Recognition of a Pseudomonas DUF1161 protein by an antibody Fv

The target is a DUF1161 domain-containing protein from Pseudomonas, and its sequence here may represent a single domain. The site combines helices, strands and connecting loops, with nonpolar side chains lying among charged ones.

Target sequence: MIVAGNALAAPKACEDLKAEIEAKIQAQGVTSYTLEIISAEEAKSQDPAMIVGSCNFGRMKIIYQKNDR

Starting antibody Fv: VH: QVQLVQSGAEVKKPGSSVKVSCKASGGIFDIPVISWVRQAPGQGLEWMGGINFILGTANYAQKFQGRVTITADESTSTAYMELSSLRSEDTAVYYCARFYGVKSRKGMIWGQGTMVTVSS VL: DIQMTQSPSTLSASVGDRVTITCRASRDILNWLAWYQQKPGKAPKLLIYLASSLASGVPSRFSGSGSGTEFTLTISSLQPDDFATYYCQQFEYPDKLTFGGGTKVEIK

The predicted pose of the binder on its target:
Amino acid sequence: MIVAGNALAAPKACEDLKAEIEAKIQAQGVTSYTLEIISAEEAKSQDPAMIVGSCNFGRMKIIYQKNDR
Amino acid sequence: QVQLVQSGAEVKKPGSSVKVSCKASGGIFDIPVISWVRQAPGQGLEWMGGINFILGTANYAQKFQGRVTITADESTSTAYMELSSLRSEDTAVYYCARFYGVKSRKGMIWGQGTMVTVSS
Amino acid sequence: DIQMTQSPSTLSASVGDRVTITCRASRDILNWLAWYQQKPGKAPKLLIYLASSLASGVPSRFSGSGSGTEFTLTISSLQPDDFATYYCQQFEYPDKLTFGGGTKVEIK
């Protein structure tokens, strides 16, 4: 069995962008956070101020959340 | 709760620069972006640019690229907008504005505005 | 950049009238649109966020609708306090904002 289930993987460009953003956040001294690649539709339920990246022609967003309050 | 308090009115000569400050009373760490918007007399709202504190980067409207610099000082919870090579058409009220704090889905909170008059 | 086209630019109305202001985005912005009221000498005041959600303290005569590229602000029965200029504003990215050109609501 090669595949037990399918989920759409983020394009390689989205993962590259996420890594770039992570480097910028870490350079600011932030050590406790999450970054998620989510669809633009899922992003509708998020705080727009937490969107730090867009990729795949705007179809995917990268969402930041600082975990220490 | 969070308030944005701007520096006072300025009168400037053509060719000079102006730097307007915007202090966030509730701390700047809890807000991801400060934007700068201006309004010339009798005209509409014009976005100039903004600074993203999560990324440490600034973004500018194309019209202002090369003349505007937006910075921040985390230690004083203050953002700055500097506009260079001033002309008379830069006479306007300059606002800083931000989204509400983390987890808010509301629009923007505005500073009180700073009148900049450019005259010879 | 996302362009916001707002219409009409000026609207004359009487107290009690139903007022409708429209805003069109140059591309799909989902529901990431806000409406502001501005009176002379004052900063803009938030009326509607996320296209249709009424901000705290805003009278229920204000309502917003639409999604995607077409949006409407409605004042169901215009009051004297409502003579002002209204702006739509997209916020798909918090650091790439654009405003509509504004709609001045004047007393007839």
């Amino acid at each position: 069995m090669i595949v037990a289930g399918n989920a759409l993987a983020a394009p390689k460009a989205c993962e590259d962008l996420k890594a770039e953003i992570e480097a910028k956040i870490q350079a600011q001294g932030v050590t406790s956070y999450t970054l998620e690649i989510i669809s633009a539709e899922e992003a509708k339920s998020q705080d727009p101020a937490m969107i730090v990246g867009s990729c795949n022609f705007g179809r995917m967003k990268i969402i930041y959340q600082k975990n220490d309050r | 709760q969070v308030q944005l308090v701007q520096s006072g009115a300025e009168v400037k000569k053509p060719g000079s620069s102006v730097k307007v400050s915007c202090k966030a009373s509730g701390g700047i760490f809890d807000i991801p972006v400060i934007s700068w918007v201006r309004q010339a007399p009798g005209q509409g709202l014009e976005w100039m640019g903004g600074i993203n504190f999560i990324l440490g980067t600034a973004n500018y409207a194309q019209k202002f690229q090369g003349r505007v610099t937006i910075t921040a000082d985390e230690s004083t919870s203050t953002a700055y907008m500097e506009l260079s090579s001033l002309r008379s058409e830069d006479t306007a009220v300059y606002y800083c504005a931000r989204f509400y704090g983390v987890k808010s889905r509301k629009g923007m909170i505005w500073g009180q505005g700073t009148m900049v008059t450019v005259s010879s | 950049d996302i362009q916001m086209t707002q219409s009409p630019s000026t609207l004359s109305a009487s107290v009690g009238d139903r007022v409708t202001i429209t805003c069109r985005a140059s591309r799909d912005i989902l529901n990431w649109l806000a409406w502001y009221q501005q009176k002379p000498g004052k900063a803009p005041k938030l009326l509607i966020y996320l296209a249709s959600s009424l901000a705290s303290g805003v009278p229920s005569r204000f309502s917003g609708s639409g999604s995607g590229t077409e949006f409407t602000l409605t004042i169901s029965s215009l009051q004297p306090d409502d003579f002002a200029t209204y702006y739509c504003q997209q916020f798909e990215y918090p650091d790439k904002l654009t405003f509509g050109g504004g709609t001045k609501v004047e007393i007839k």

Binder residues are marked HC for the heavy chain or LC for the light chain, and unmarked residues belong to the target. Numbering is sequential along each chain. All structures, and all verdicts on whether a change helps or harms binding, are computed rather than measured.

At the start, the binder's CDR-H2 loop lies against target Ile25, Val52 and Tyr64, and CDR-H3 meets the stretch from Asp47 to Met50. The light chain reaches from the helix bearing Ala40 and Lys44 to the strand residues Ser54 and Lys61. Each mutant is made from the best design so far, called the parent, and compared with it.

The first mutant carries HC Ile31→His in CDR-H1, where the isoleucine has no stable contact with the target. It comes out behind in the prediction and is dropped. No reliable binding arrangement emerges, so the contacts cannot explain the loss.

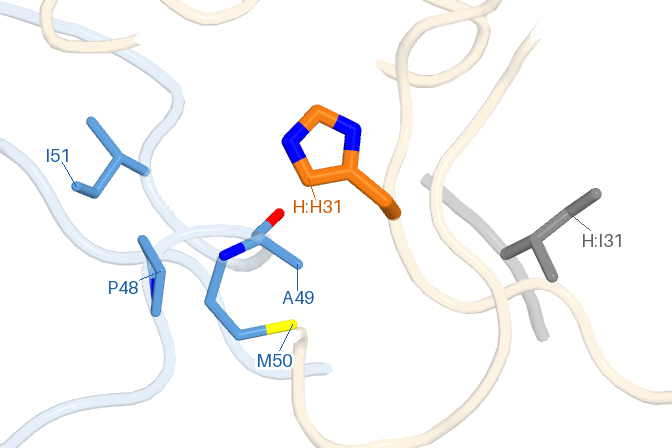
HC Ile31→His, with the old side chain in gray, the new one in orange, and target Pro48, Ala49, Met50 and Ile51 in blue. Throughout, dashed lines are the polar contacts of just the one model drawn; the text counts only contacts that most of the models share.

The next mutant combines HC Ile31→His with HC Val102→Ile and HC Lys106→Trp in CDR-H3 and LC Glu92→Leu in CDR-L3. In the parent, HC Val102 rests on Met50 and LC Glu92 forms a salt bridge with Lys61, while the other two have no lasting partner. The mutant comes out ahead, and all four substitutions pass into the new parent.

The Fv shifts on the target. HC Trp106 lies against Pro48 and hydrogen-bonds to the Gln46 backbone, while LC Leu92 meets Gly58 and uses its own backbone to bond with Ser54 and Lys61. HC His31 only grazes Ala49, and HC Ile102 leaves Met50. Elsewhere the light chain gains contacts with Ala40, Lys44 and Arg59 and gives up others with Pro48, Ala49 and the Ser54 backbone. The new packing and backbone bonds plausibly outweigh the lost salt bridge, but no single substitution can take the credit.

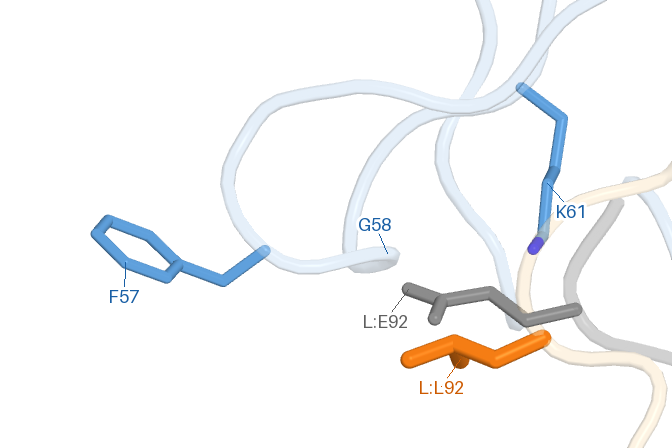
LC Glu92→Leu beside target Phe57, Gly58 and Lys61, with the old binder laid onto the new pose.

LC Tyr93→Lys replaces a CDR-L3 residue that lies against Ser54 and Phe57 and hydrogen-bonds to the Gly58 backbone. The prediction puts this mutant behind the parent. The lysine merely brushes Ser54, suggesting that a flexible, charged chain cannot replace the tyrosine's broad ring and hydrogen bond.

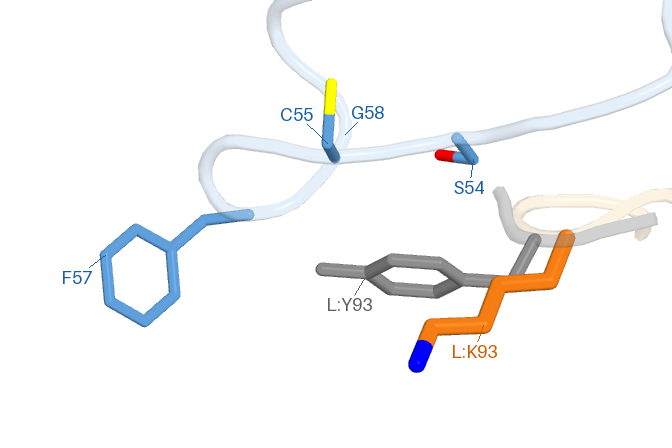
LC Tyr93→Lys with target Ser54, Cys55, Phe57 and Gly58.

LC Tyr93→Leu changes the same tyrosine, this time together with HC Gly101→Glu in CDR-H3, where the glycine backbone hydrogen-bonds to Asp47. The pair comes out far behind, with no dependable placement on the target. Glutamate may be repelled by Asp47 or strain the loop, and leucine lacks the tyrosine's ring and hydroxyl, but these effects cannot be separated.

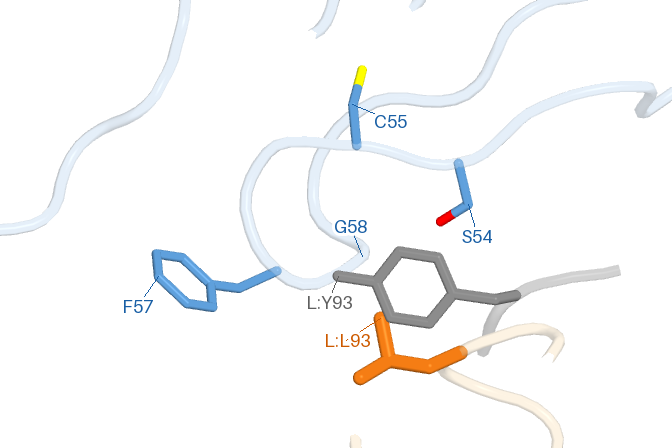
LC Tyr93→Leu with target Ser54, Cys55, Phe57 and Gly58.

In CDR-L1, LC Trp32→Phe shrinks a ring that touches Ala40, Ala43, Ile51 and Lys61. Predicted binding is about level, and the parent stays. Phenylalanine keeps Ala40 and Lys61, while neighboring LC Asn31 gains contact with Lys44, which may offset the smaller footprint.

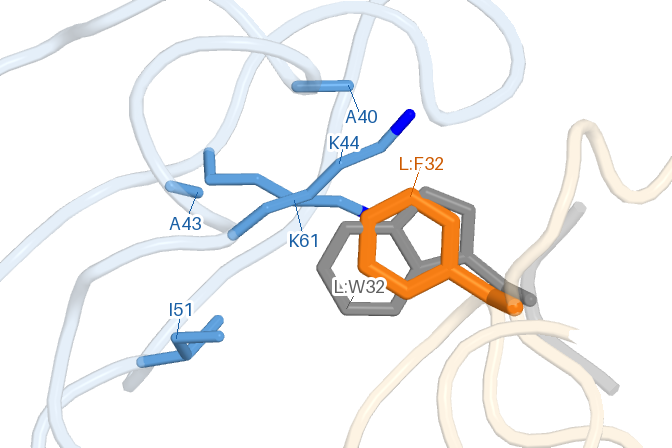
LC Trp32→Phe among target Ala40, Ala43, Lys44, Ile51 and Lys61.

Another mutant joins HC Phe53→Pro, HC Ile54→Val and HC Leu55→Ile in CDR-H2 with HC Tyr100→Asp in CDR-H3. In the parent, HC Ile54 contacts Ile25 and Tyr64, and HC Leu55 contacts Lys24 and Ile25. HC Phe53 only skims Gln28, as HC Tyr100 does Asp47 and Pro48. The combination falls behind in the prediction.

The altered CDR-H2 residues keep their partners, but HC Asp100 has none. Although LC Trp32 gains Lys44, HC Pro32 leaves Met50, and the hydrogen bonds from HC Gly101 to Asp47 and HC Trp106 to Gln46 disappear. An added negative charge near Asp47 may unsettle CDR-H3, though the other substitutions could contribute.

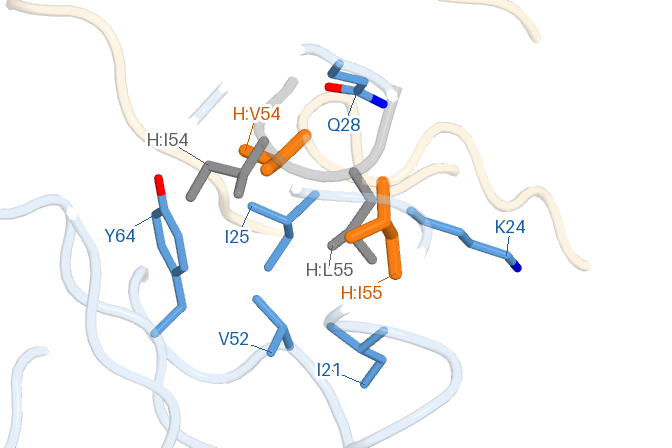
HC Ile54→Val and HC Leu55→Ile with target Ile21, Lys24, Ile25, Gln28, Val52 and Tyr64.

HC Thr57→Ser removes a methyl group from a CDR-H2 residue resting on Lys24. The mutant comes out roughly even and is not kept. Serine scarcely reaches the lysine, so this contact appears to contribute little.

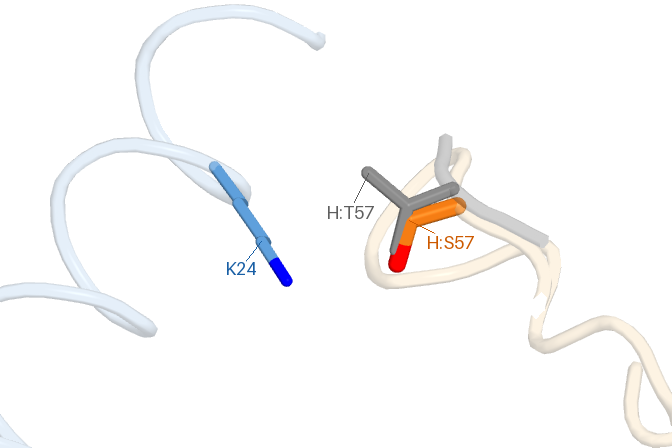
HC Thr57→Ser beside target Lys24.

HC His31→Leu, HC Ile54→Leu, HC Tyr100→Asp and HC Gly101→Ile together alter all three heavy-chain CDRs. The histidine lightly touches Ala49 and the tyrosine Asp47 and Pro48, while the isoleucine sits on Ile25 and Tyr64 and the glycine bonds to Asp47. This mutant lands far behind, and its position on the target is uncertain. Both mutants that replace HC Gly101 thus fare badly, hinting that the loop needs glycine's small size or backbone freedom, although neither isolates that change.

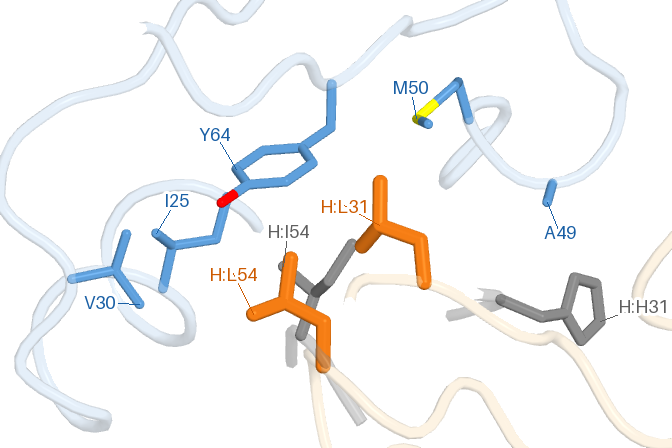
HC Ile54→Leu and HC His31→Leu with target Ile25, Val30, Ala49, Met50 and Tyr64.

HC Phe99→Trp enlarges a CDR-H3 ring that lies against Pro48. It comes out ahead in the prediction and becomes the parent. Tryptophan has the same partner, so the gain probably reflects a better fit. Proline rings pack well on aromatic faces, and an indole offers a wider face than a phenyl group.

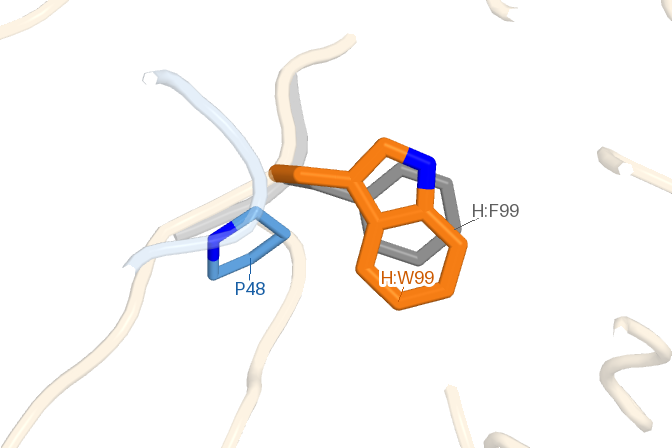
HC Phe99→Trp beside target Pro48.

LC Ser53→Arg in CDR-L2 and LC Asp95→Leu in CDR-L3 replace residues with no persistent target contact. The result is about level, and the parent is retained. The arginine hydrogen-bonds to the Lys44 backbone, LC Pro94 gains Ser54, and the leucine finds no partner. The new bond may only repay the cost of ordering and desolvating a long, charged side chain.

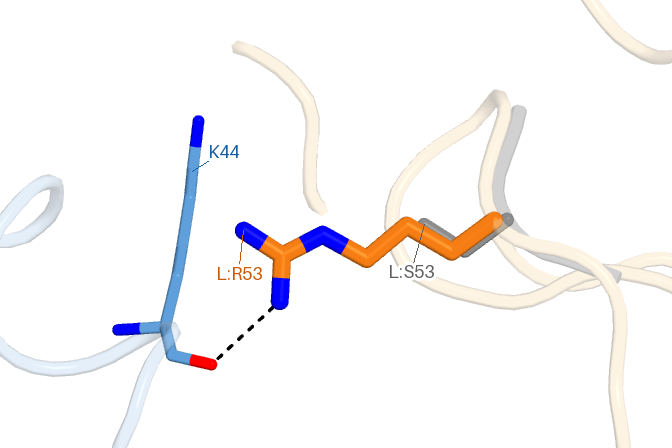
LC Ser53→Arg beside target Lys44.

HC Leu55→Val is paired with LC Leu92→Pro. The HC leucine covers Lys24 and Ile25, while the LC leucine touches Gly58 and bonds through its backbone to Ser54 and Lys61. The prediction places the mutant far behind. HC Val55 trades Ile25 for Val52, and LC Pro92 loses the backbone bonds, only grazing Ile51. LC Pro94 gains Ser54, but other binder residues lose contacts with Lys24, Ile51 and Arg59. Proline has no amide hydrogen and restricts the backbone, making it a likely cause, though the valine may share the blame.

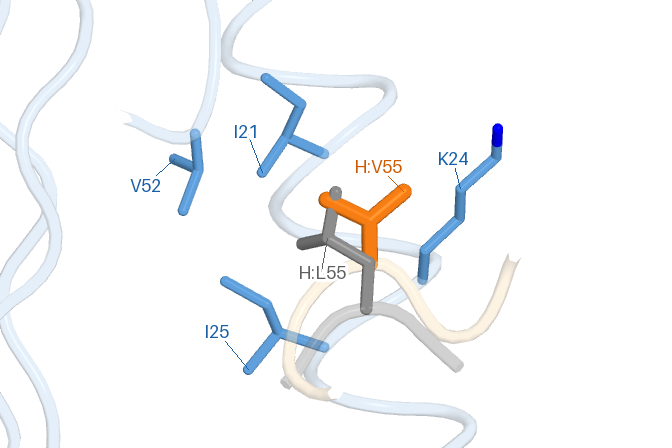
HC Leu55→Val with target Ile21, Lys24, Ile25 and Val52.

LC Leu92→Phe revisits that backbone-bonded position alongside LC Asn31→Pro in CDR-L1, where asparagine hydrogen-bonds to Lys44. This mutant also comes out far behind, yielding no trustworthy complex. Proline cannot reproduce asparagine's polar side chain, and phenylalanine may crowd the target loop at Gly58, but both explanations are conjecture.

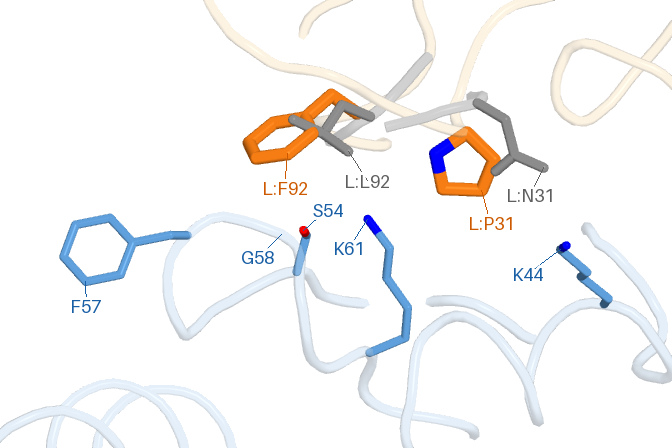
LC Leu92→Phe and LC Asn31→Pro with target Lys44, Ser54, Phe57, Gly58 and Lys61.

HC Asn52→Ile and LC Asn31→Asp replace, respectively, a CDR-H2 residue that just reaches Val52 and the hydrogen-bond partner of Lys44. The pair comes out ahead, and both are carried forward. HC Ile52 settles against Val52, and LC Asp31 forms a salt bridge with Lys44 despite the like charge of nearby Glu41. Further contacts appear between HC His31 and Tyr64, HC Ile54 and Val30, and LC Pro94 and Val52. Each new side chain seems better matched to its partner, although their separate shares are unknown.

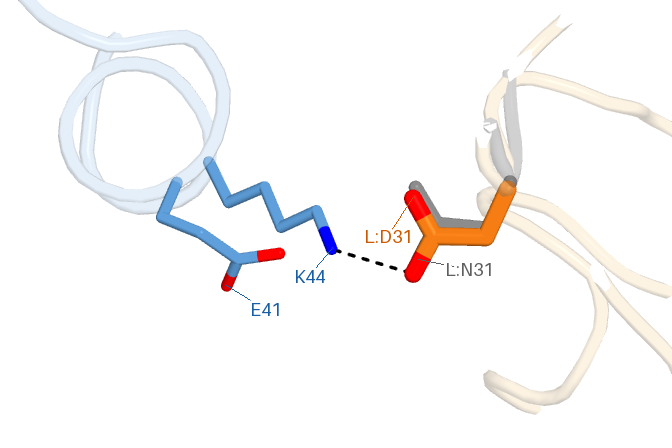
LC Asn31→Asp with target Glu41 and Lys44.

HC Ile54→Val and LC Ser53→Arg are then combined. The isoleucine now touches Ile25, Val30 and Tyr64, whereas the serine has no regular partner. Mutant and parent come out about even, so neither substitution is adopted. Valine loses Val30, and arginine lies against Lys44, bringing two positive charges together. The effects may each be small, or they may cancel.

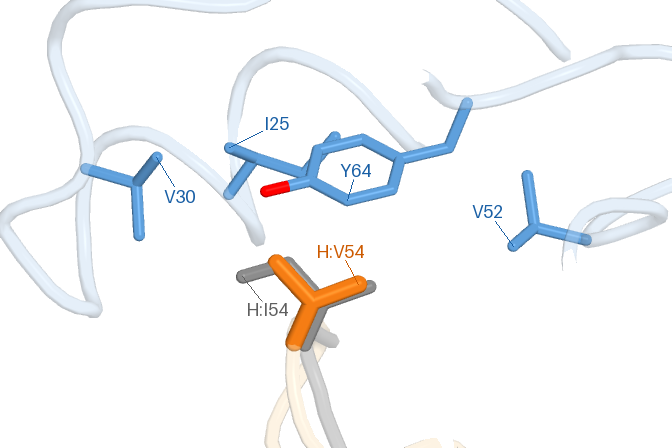
HC Ile54→Val with target Ile25, Val30, Val52 and Tyr64.

HC Tyr100→Thr removes a ring in glancing contact with Asp47 and Pro48. The prediction is essentially unchanged, and the parent stands. Threonine touches the same residues just as lightly, suggesting that the ring is dispensable.

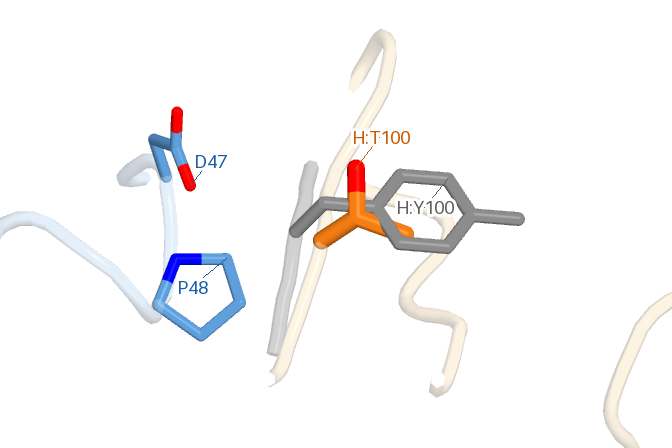
HC Tyr100→Thr beside target Asp47 and Pro48.

The best design carries HC Ile31→His, HC Asn52→Ile, HC Phe99→Trp, HC Val102→Ile, HC Lys106→Trp, LC Asn31→Asp and LC Glu92→Leu. It comes out far ahead of the starting Fv in the prediction, and its interface is modelled with confidence.

Final antibody Fv: VH: QVQLVQSGAEVKKPGSSVKVSCKASGGIFDHPVISWVRQAPGQGLEWMGGIIFILGTANYAQKFQGRVTITADESTSTAYMELSSLRSEDTAVYYCARWYGIKSRWGMIWGQGTMVTVSS VL: DIQMTQSPSTLSASVGDRVTITCRASRDILDWLAWYQQKPGKAPKLLIYLASSLASGVPSRFSGSGSGTEFTLTISSLQPDDFATYYCQQFLYPDKLTFGGGTKVEIK

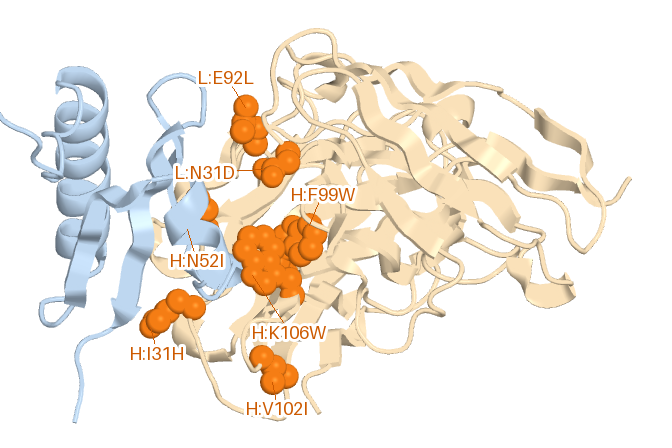
The final complex, with the target in pale blue, the binder in pale orange and the side chains that differ from the start as orange spheres.

Against this target, the predictions favor broad aromatic faces around Pro48, supplied by HC Trp99 and HC Trp106, of which only the former is tested alone. They favor branched nonpolar side chains at HC 52, 54 and 55, covering Ile21, Ile25, Val30, Val52 and Tyr64. In the light chain, the preferred design places aspartate at LC 31 opposite Lys44, an aromatic ring at LC 32, and leucine and tyrosine at LC 92 and 93 against Ser54 and Gly58. Smaller, uncharged polar residues are tolerated at HC 57 and HC 100, while arginine at LC 53 brings no evident benefit.

The predictions also favor preserving the backbone hydrogen bonds from HC Gly101 to Asp47 and from LC Leu92 to Ser54 and Lys61. Lysine at LC 93 is disfavored on its own, as is histidine at HC 31 in the starting Fv, although the best design carries that histidine. On the less direct evidence of combined substitutions, the changes to avoid are a large side chain at HC 101, acidic residues near Asp47, proline at LC 31 or LC 92, phenylalanine at LC 92 and leucine at LC 93.